Designing a nanobody against a Pseudomonas PII-like signaling protein

A histidine in a loop is the landmark of this site on the PII-like signaling protein from Pseudomonas. Nearby lie a helix bearing a tryptophan and several charged residues, and a second loop.

The target sequence, possibly one domain of the protein: MNGFQLTFFTEQSTNYQHLPLGEWLVDFAKRQGVLGATLVSGTEGLDHLGHLHTAHFLSGADHPVTVTISTDEIGCDRLLEALAKESFSLSHIKLPIEYGRVGQAKN

The starting nanobody: QVQLAESGGGLVQPGGSLRLSCSASGGDIDEYSVGWYRQAPGKQRELVASIGPPGSDLTNYADSVKGRFTISRDNVEKRVYLEMNNLKPEDTAVYYCNAARSKDEYWGQGTQVTVSS

Folding the sequences together gives this model.
Amino acid sequence: MNGFQLTFFTEQSTNYQHLPLGEWLVDFAKRQGVLGATLVSGTEGLDHLGHLHTAHFLSGADHPVTVTISTDEIGCDRLLEALAKESFSLSHIKLPIEYGRVGQAKN
Amino acid sequence: QVQLAESGGGLVQPGGSLRLSCSASGGDIDEYSVGWYRQAPGKQRELVASIGPPGSDLTNYADSVKGRFTISRDNVEKRVYLEMNNLKPEDTAVYYCNAARSKDEYWGQGTQVTVSS
Repeated sequence: MNGFQLTFFTEQSTNYQHLPLGEWLVDFAKRQGVLGATLVSGTEGLDHLGHLHTAHFLSGADHPVTVTISTDEIGCDRLLEALAKESFSLSHIKLPIEYGRVGQAKN
Repeated sequence: QVQLAESGGGLVQPGGSLRLSCSASGGDIDEYSVGWYRQAPGKQRELVASIGPPGSDLTNYADSVKGRFTISRDNVEKRVYLEMNNLKPEDTAVYYCNAARSKDEYWGQGTQVTVSS
């Protein structure tokens, strides 16, 4: 199956519409009907402005956060078009993927 | 123009409960993410709880109120509620609702909550 993986970069302290932006993105992806979404807090990251973010120096404050969303081909365009209507600007990576299932369900 | 109205504030004893309500006129609160904020005398306004728009399961709470406060939405009555249980004197503040979406954001005028014996 062909699709796309979108990765968005934000921070734990960044809010949108009263909600942490990373969690908002996962919830928004759920409402759009994507294949899956994962929120990950990092310990260290370099942003697009060259700023180093690290949990060690910002302990309990502002962790780098990534949100990775997997879509089919049509779902990617739909998600990005829907996000374009929102009042934020997020850097993202769009990666072509091939996806599927492995293993054997019982009964 | 959307206007928000808070209600349900009042005086209550420690350990008591109140339910705050937020509604909109000139618009539909069900088009918005809603946050409840509070401001005590001499302190900065702080986010207490928030709920995403309809269709969202997302809620968020300040650490100081987790397990005691519950935010919810009633799509029939077009209201957002803050249920406050096991109230403490430090919960005394003016409580404000804020409705936000990509296009616009509105504040209510606030309702006083006083927790005192």

Every structure and outcome here is computed, and none is measured. Numbering runs sequentially along each chain and follows no antibody scheme. Each trial mutates the incumbent, the best binder so far, and is judged against it.

1. Problem: Good or bad for binding: leucine in place of Gly35 in CDR1, with tyrosine in place of Ser102 in CDR3? Solution: Very bad, by prediction. In the incumbent, Gly35 grazes target His18 and Ser102 rests against target Glu86. The variant cannot be placed reliably on the target. Leucine may crowd the histidine, but the trial does not separate the two mutations.

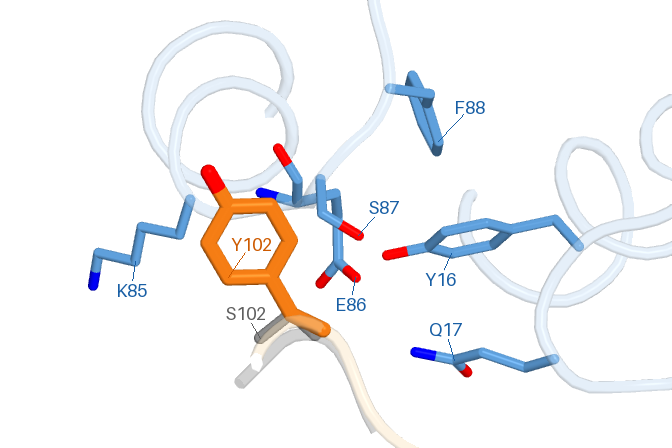
Tyrosine in place of Ser102, overlaid on the earlier pose near target Lys85, Glu86 and Ser87, with the old side chain gray, the new one orange and the target blue. Each close-up shows one of several predicted models, with close polar atoms joined by dashes; the discussion ignores those that don't recur across predictions.

2. Problem: Could you tell me whether asparagine in place of Ser33 in CDR1 loses or gains affinity? Solution: It loses a great deal of predicted affinity. Ser33 touches and hydrogen-bonds to target Gln17. Asparagine can also form hydrogen bonds, but this variant has no dependable pose, so the contacts leave the loss unexplained.

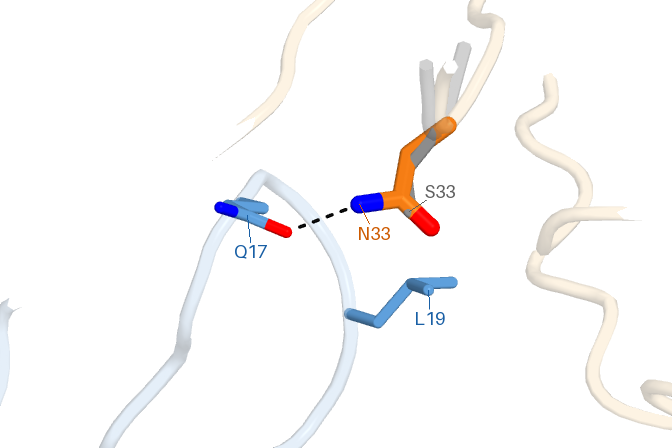
Asparagine in place of Ser33, with target Gln17 and Leu19.

3. Problem: Tell me plainly whether methionine in place of Ser50 in CDR2 helps or harms binding. Solution: It harms predicted binding badly. Ser50 lies against target His18 and hydrogen-bonds to its backbone, while the variant's position is uncertain. Methionine has no hydroxyl for that bond and is probably too long for the space.

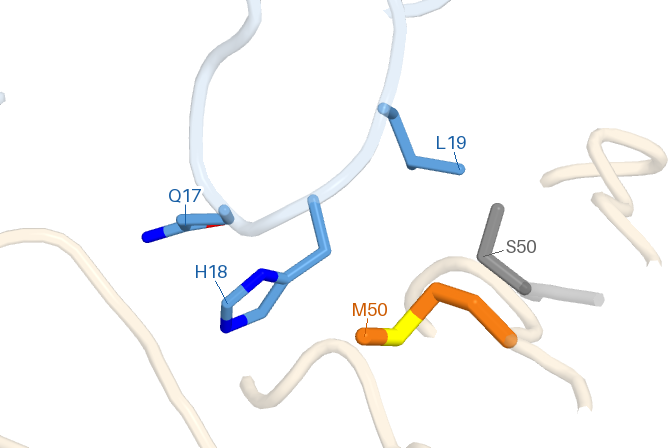
Methionine in place of Ser50, with target Gln17, His18 and Leu19.

4. Problem: Is leucine in place of Ser33, with arginine in place of Leu58 in CDR2, harmful or helpful? Solution: Very harmful, the prediction says. No trustworthy complex emerges. Leucine cannot make the serine's hydrogen bond to target Gln17, and arginine puts a charge where Leu58 nestles against target Leu19, Glu23 and Asp27. Either could be responsible.

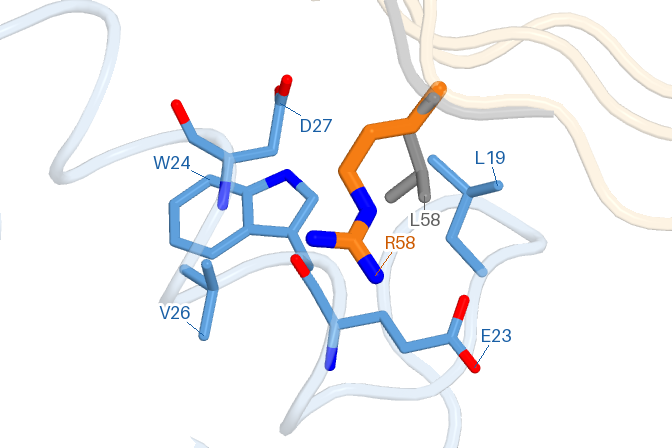
Arginine in place of Leu58, overlaid on the earlier pose near target Leu19, Glu23, Trp24 and Asp27.

5. Problem: Good or bad for binding: tyrosine in place of Asn98 in CDR3? Solution: Bad, as computed. Asn98 sits against target His18 and hydrogen-bonds to it through both side chain and backbone. The tyrosine variant finds no convincing placement, perhaps because its ring is too bulky to fit beside the histidine.

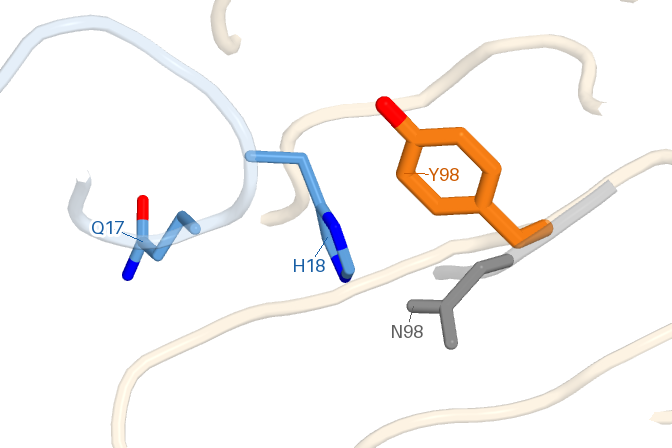
Tyrosine in place of Asn98, with target Gln17 and His18.

6. Problem: I'd be thankful to know whether serine in place of Asn98 loses or gains affinity. Solution: It gains predicted affinity, and the variant becomes the incumbent. Serine keeps the hydrogen bonds and close contact with target His18, and binder Ala100 now reaches target Gln17. A shorter polar side chain may let the target loop settle more comfortably against CDR3.

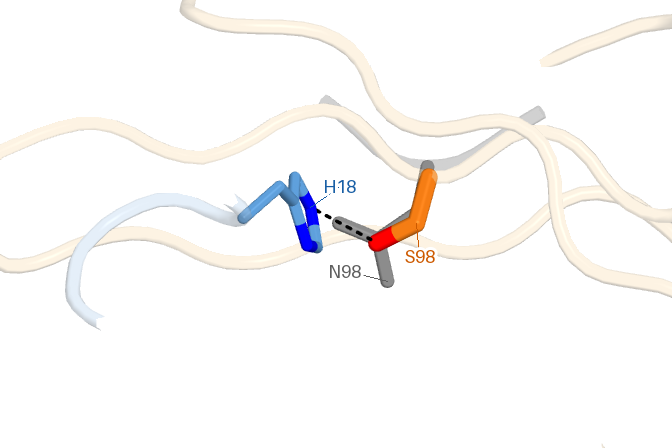
Serine in place of Asn98, with target His18.

7. Problem: Tell me plainly whether leucine in place of Ser98 helps or harms. Solution: It does great harm to modelled binding. Leucine still touches target His18 but loses the serine's hydrogen bonds to it. Binder Ser50 and Ala100 lose their snug fit with His18, as does Ser33 with target Gln17. New contacts, from binder Glu105 to His18 and binder Leu58 to target Trp24, do not compensate. Position 98 seems to need something small and polar.

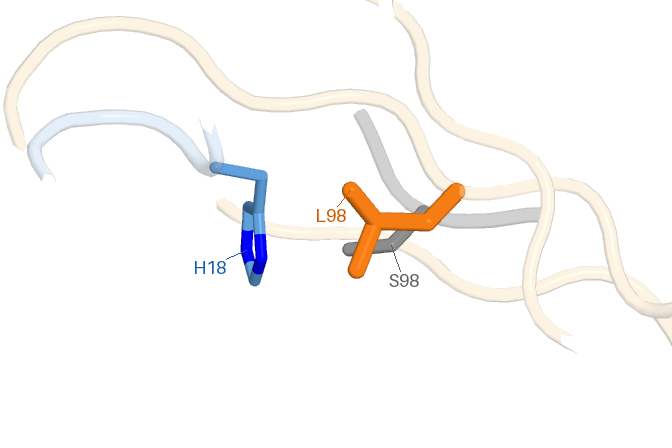
Leucine in place of Ser98, with target His18.

8. Problem: Is glycine in place of Ser56 in CDR2, with tyrosine in place of Ser102, harmful or helpful? Solution: Helpful, by prediction, and both mutations enter the incumbent. Glycine gives up the serine's hydrogen bond to target Asp27, but the backbone of binder Leu58 gains one, and binder Pro53 meets target Arg31. Tyr102 keeps the backbone bond to target Ser87 and the contact with Glu86, and extends to Lys85. Against this, binder Asp57 comes near the like charge of Asp27, and binder Ala100 slips off target His18. This trial alone cannot divide the credit. Since Tyr102 is tolerated here, Leu35 becomes the likelier culprit in trial 1.

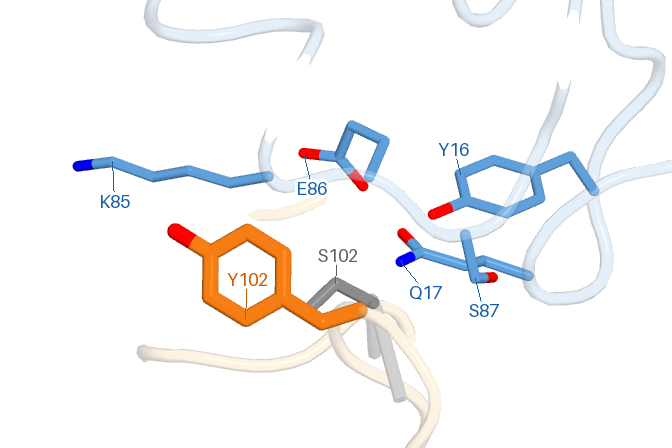
Tyrosine in place of Ser102, with target Lys85, Glu86 and Ser87.

9. Problem: Good or bad for binding: threonine in place of Ser33, with tyrosine in place of Glu105 in CDR3? Solution: Very bad, in the model. Threonine keeps the bond to target Gln17 and adds contact with Leu19. Where Glu105 only brushes target His18, tyrosine lies against Gln17 and His18 and bonds to the Gln17 backbone. However, binder Ser98 loses its backbone bond to His18. The added contacts may come at the cost of the histidine's seating, though neither mutation can be singled out.

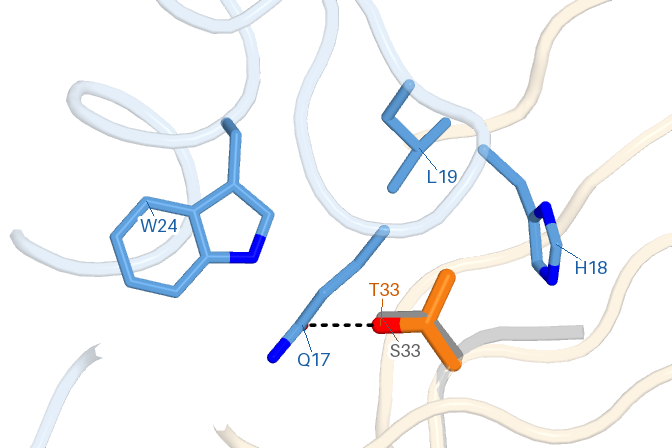
Threonine in place of Ser33, with target Gln17, His18, Leu19 and Trp24.

10. Problem: Could you tell me whether serine in place of Tyr102 loses or gains affinity? Solution: It loses predicted affinity. The backbone bond to target Ser87 survives and binder Ala100 returns to target His18, but the close contact with target Lys85 and Glu86 disappears. This reversal isolates the tyrosine's contribution, which probably comes from laying its ring along the hydrocarbon stems of those charged residues.

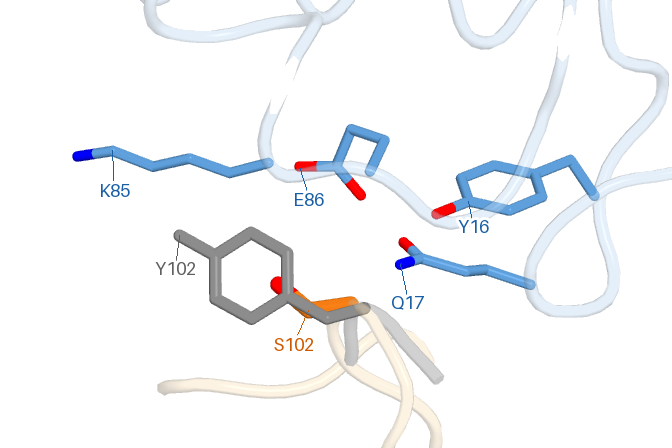
Serine in place of Tyr102, with target Lys85 and Glu86.

11. Problem: Tell me plainly whether serine in place of Leu58 helps or harms. Solution: It severely harms computed binding. Leucine fits among target Leu19, Glu23, Trp24 and Asp27, whereas serine reaches only Asp27, to which it adds a hydrogen bond. Binder Ser33 also loses its bond to target Gln17, and binder Ser50 its contact with Leu19, although the like charges of binder Asp57 and target Asp27 separate. Covering this partly hydrophobic patch appears to matter more than the polar gains.

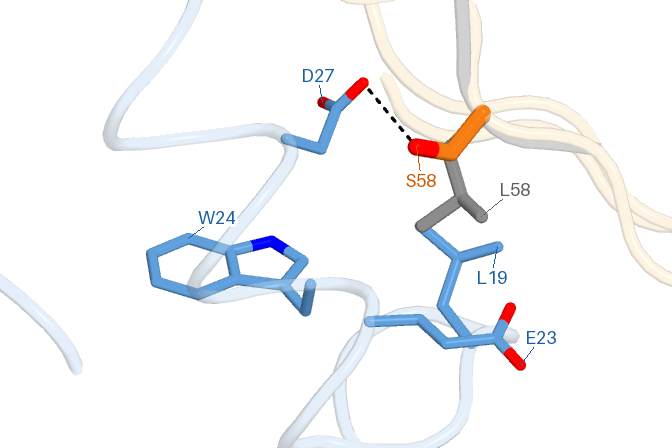
Serine in place of Leu58, with target Leu19, Glu23, Trp24 and Asp27.

12. Problem: Is tyrosine in place of Gly55 in CDR2 harmful or helpful? Solution: Harmful, according to the prediction. Both residues merely skim target Lys30 and Arg31, so the contacts offer no explanation. The loop may need glycine's backbone freedom.

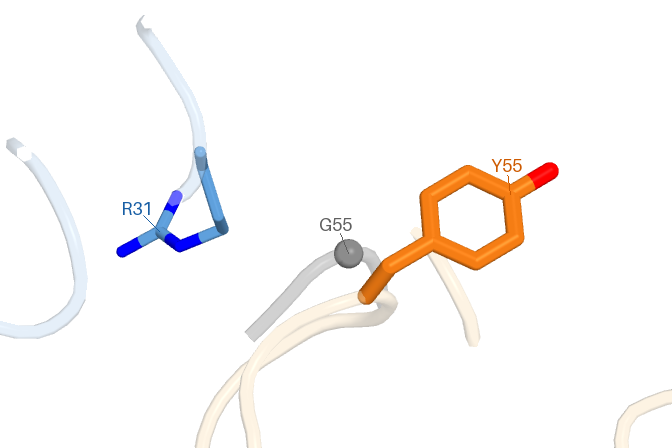
Tyrosine in place of Gly55, with target Arg31.

13. Problem: Good or bad for binding: valine in place of Leu58, with tryptophan in place of Arg101 in CDR3? Solution: Very bad, as modelled. The variant has no reliable pose. Valine may be too short to span the patch around target Leu19 and Trp24, and tryptophan adds a rigid ring where arginine hardly meets target Gln17. The blame cannot be assigned to either alone.

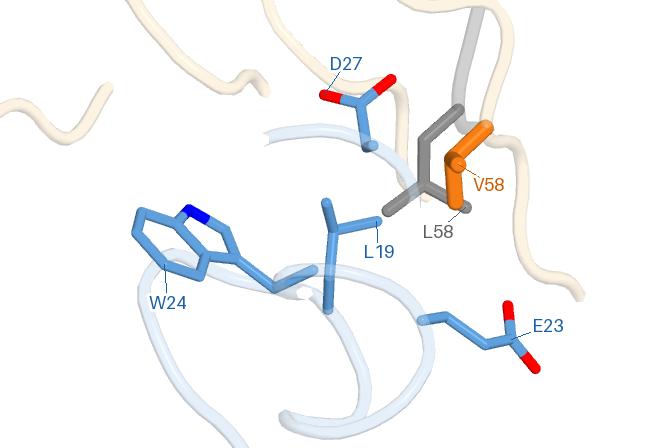
Valine in place of Leu58, with target Leu19, Glu23, Trp24 and Asp27.

14. Problem: I'd be grateful to hear whether aspartate in place of Glu31 in CDR1 loses or gains affinity. Solution: Neither gain nor loss is predicted, and the incumbent keeps Glu31. The charge is unchanged, and neither side chain makes lasting contact with the target, which likely explains the indifference.

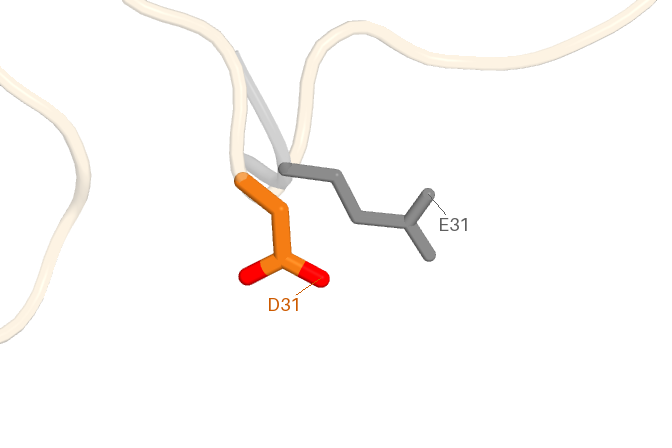
Aspartate in place of Glu31, with no target residue near enough to draw.

15. Problem: Tell me plainly whether threonine in place of Pro53 in CDR2, with glycine in place of Tyr102, helps or harms. Solution: The pair greatly harms predicted binding. Threonine scarcely reaches target Arg31, which proline rests against. Glycine gives up the contact with target Lys85 and Glu86 and the bond to Ser87. The backbone bonds from binder Asp57 and Leu58 to target Asp27 also go, as does the bond from binder Ser33 to target Gln17. Both mutations remove a ring, and together they seem to loosen much of the interface.

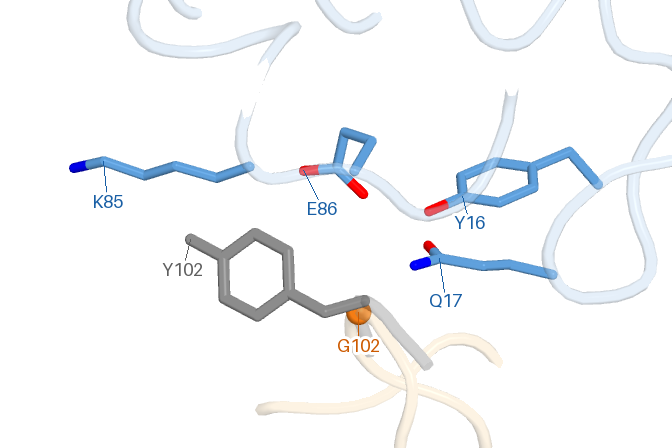
Glycine in place of Tyr102, with target Tyr16, Gln17, Lys85 and Glu86.

16. Problem: Is asparagine in place of Ser33, on the present incumbent, harmful or helpful? Solution: Helpful, by computation, and it joins the incumbent. Asparagine keeps the contact and hydrogen bond with target Gln17, adds a bond to Trp24 and leans against Leu19. Its longer amide appears to bridge the target's loop and helix. The same mutation fares very badly in trial 2, so its value seems to depend on some of the intervening changes at binder positions 56, 98 and 102.

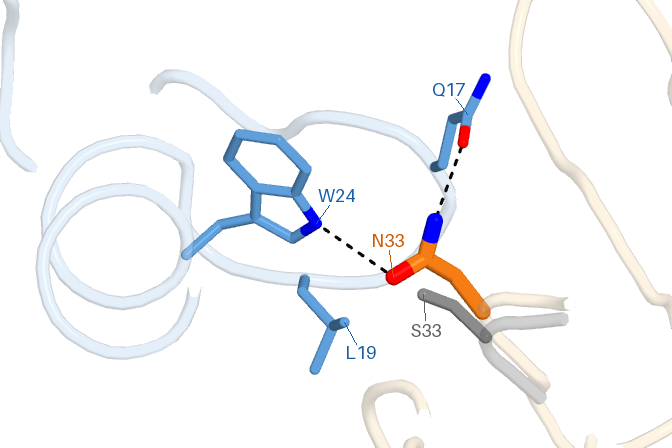
Asparagine in place of Ser33, with target Gln17, Leu19 and Trp24.

17. Problem: Good or bad for binding: serine in place of Asn33, with glycine in place of Tyr102? Solution: Very bad, the model predicts. Serine holds target Gln17 but loses Trp24 and Leu19, and binder Leu58 also parts from Trp24. Glycine forfeits the tyrosine's fit against target Lys85 and Glu86 and its backbone bonds to Gln17 and Ser87. Binder Lys103 gains contact with Ser87, which is not enough. Given trials 10 and 16, both mutations probably contribute.

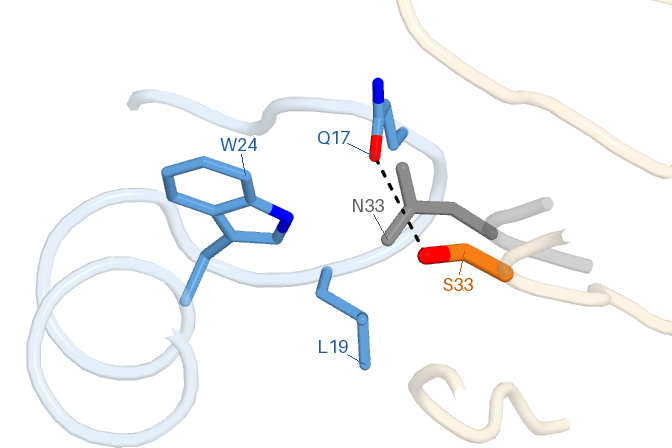
Serine in place of Asn33, with target Gln17, Leu19 and Trp24.

The best design overall comes from trial 16 and carries Asn33, Gly56, Ser98 and Tyr102. It is predicted to bind far better than the starting nanobody, with moderate confidence in the modelled interface.

Its sequence: QVQLAESGGGLVQPGGSLRLSCSASGGDIDEYNVGWYRQAPGKQRELVASIGPPGGDLTNYADSVKGRFTISRDNVEKRVYLEMNNLKPEDTAVYYCSAARYKDEYWGQGTQVTVSS

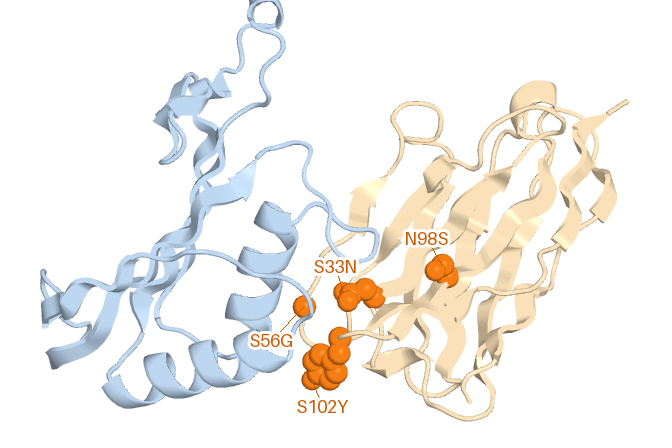
The final complex, with the target pale blue, the binder pale orange and the side chains that differ from the start as orange spheres.

Around target His18, the predictions favor small polar side chains at binder positions 50 and 98, with framework Tyr37 adding a hydrogen bond and Leu47 lying alongside. Along the target helix they favor leucine at binder position 58, covering Leu19 and Trp24, and asparagine at 33, linking Gln17 to Trp24 once the other mutations are present. Binder Pro53 against target Arg31 and the salt bridge from binder Asp57 to target Lys30 complete that side. At the second loop, they favor tyrosine at binder position 102, against target Lys85 and Glu86.

The predictions disfavor bulky or hydrophobic replacements at binder positions 50 and 98, tyrosine in place of Gly55, and shrinking Leu58 or Tyr102. Extra contacts are best avoided when they come with the loss of hydrogen bonds to target His18.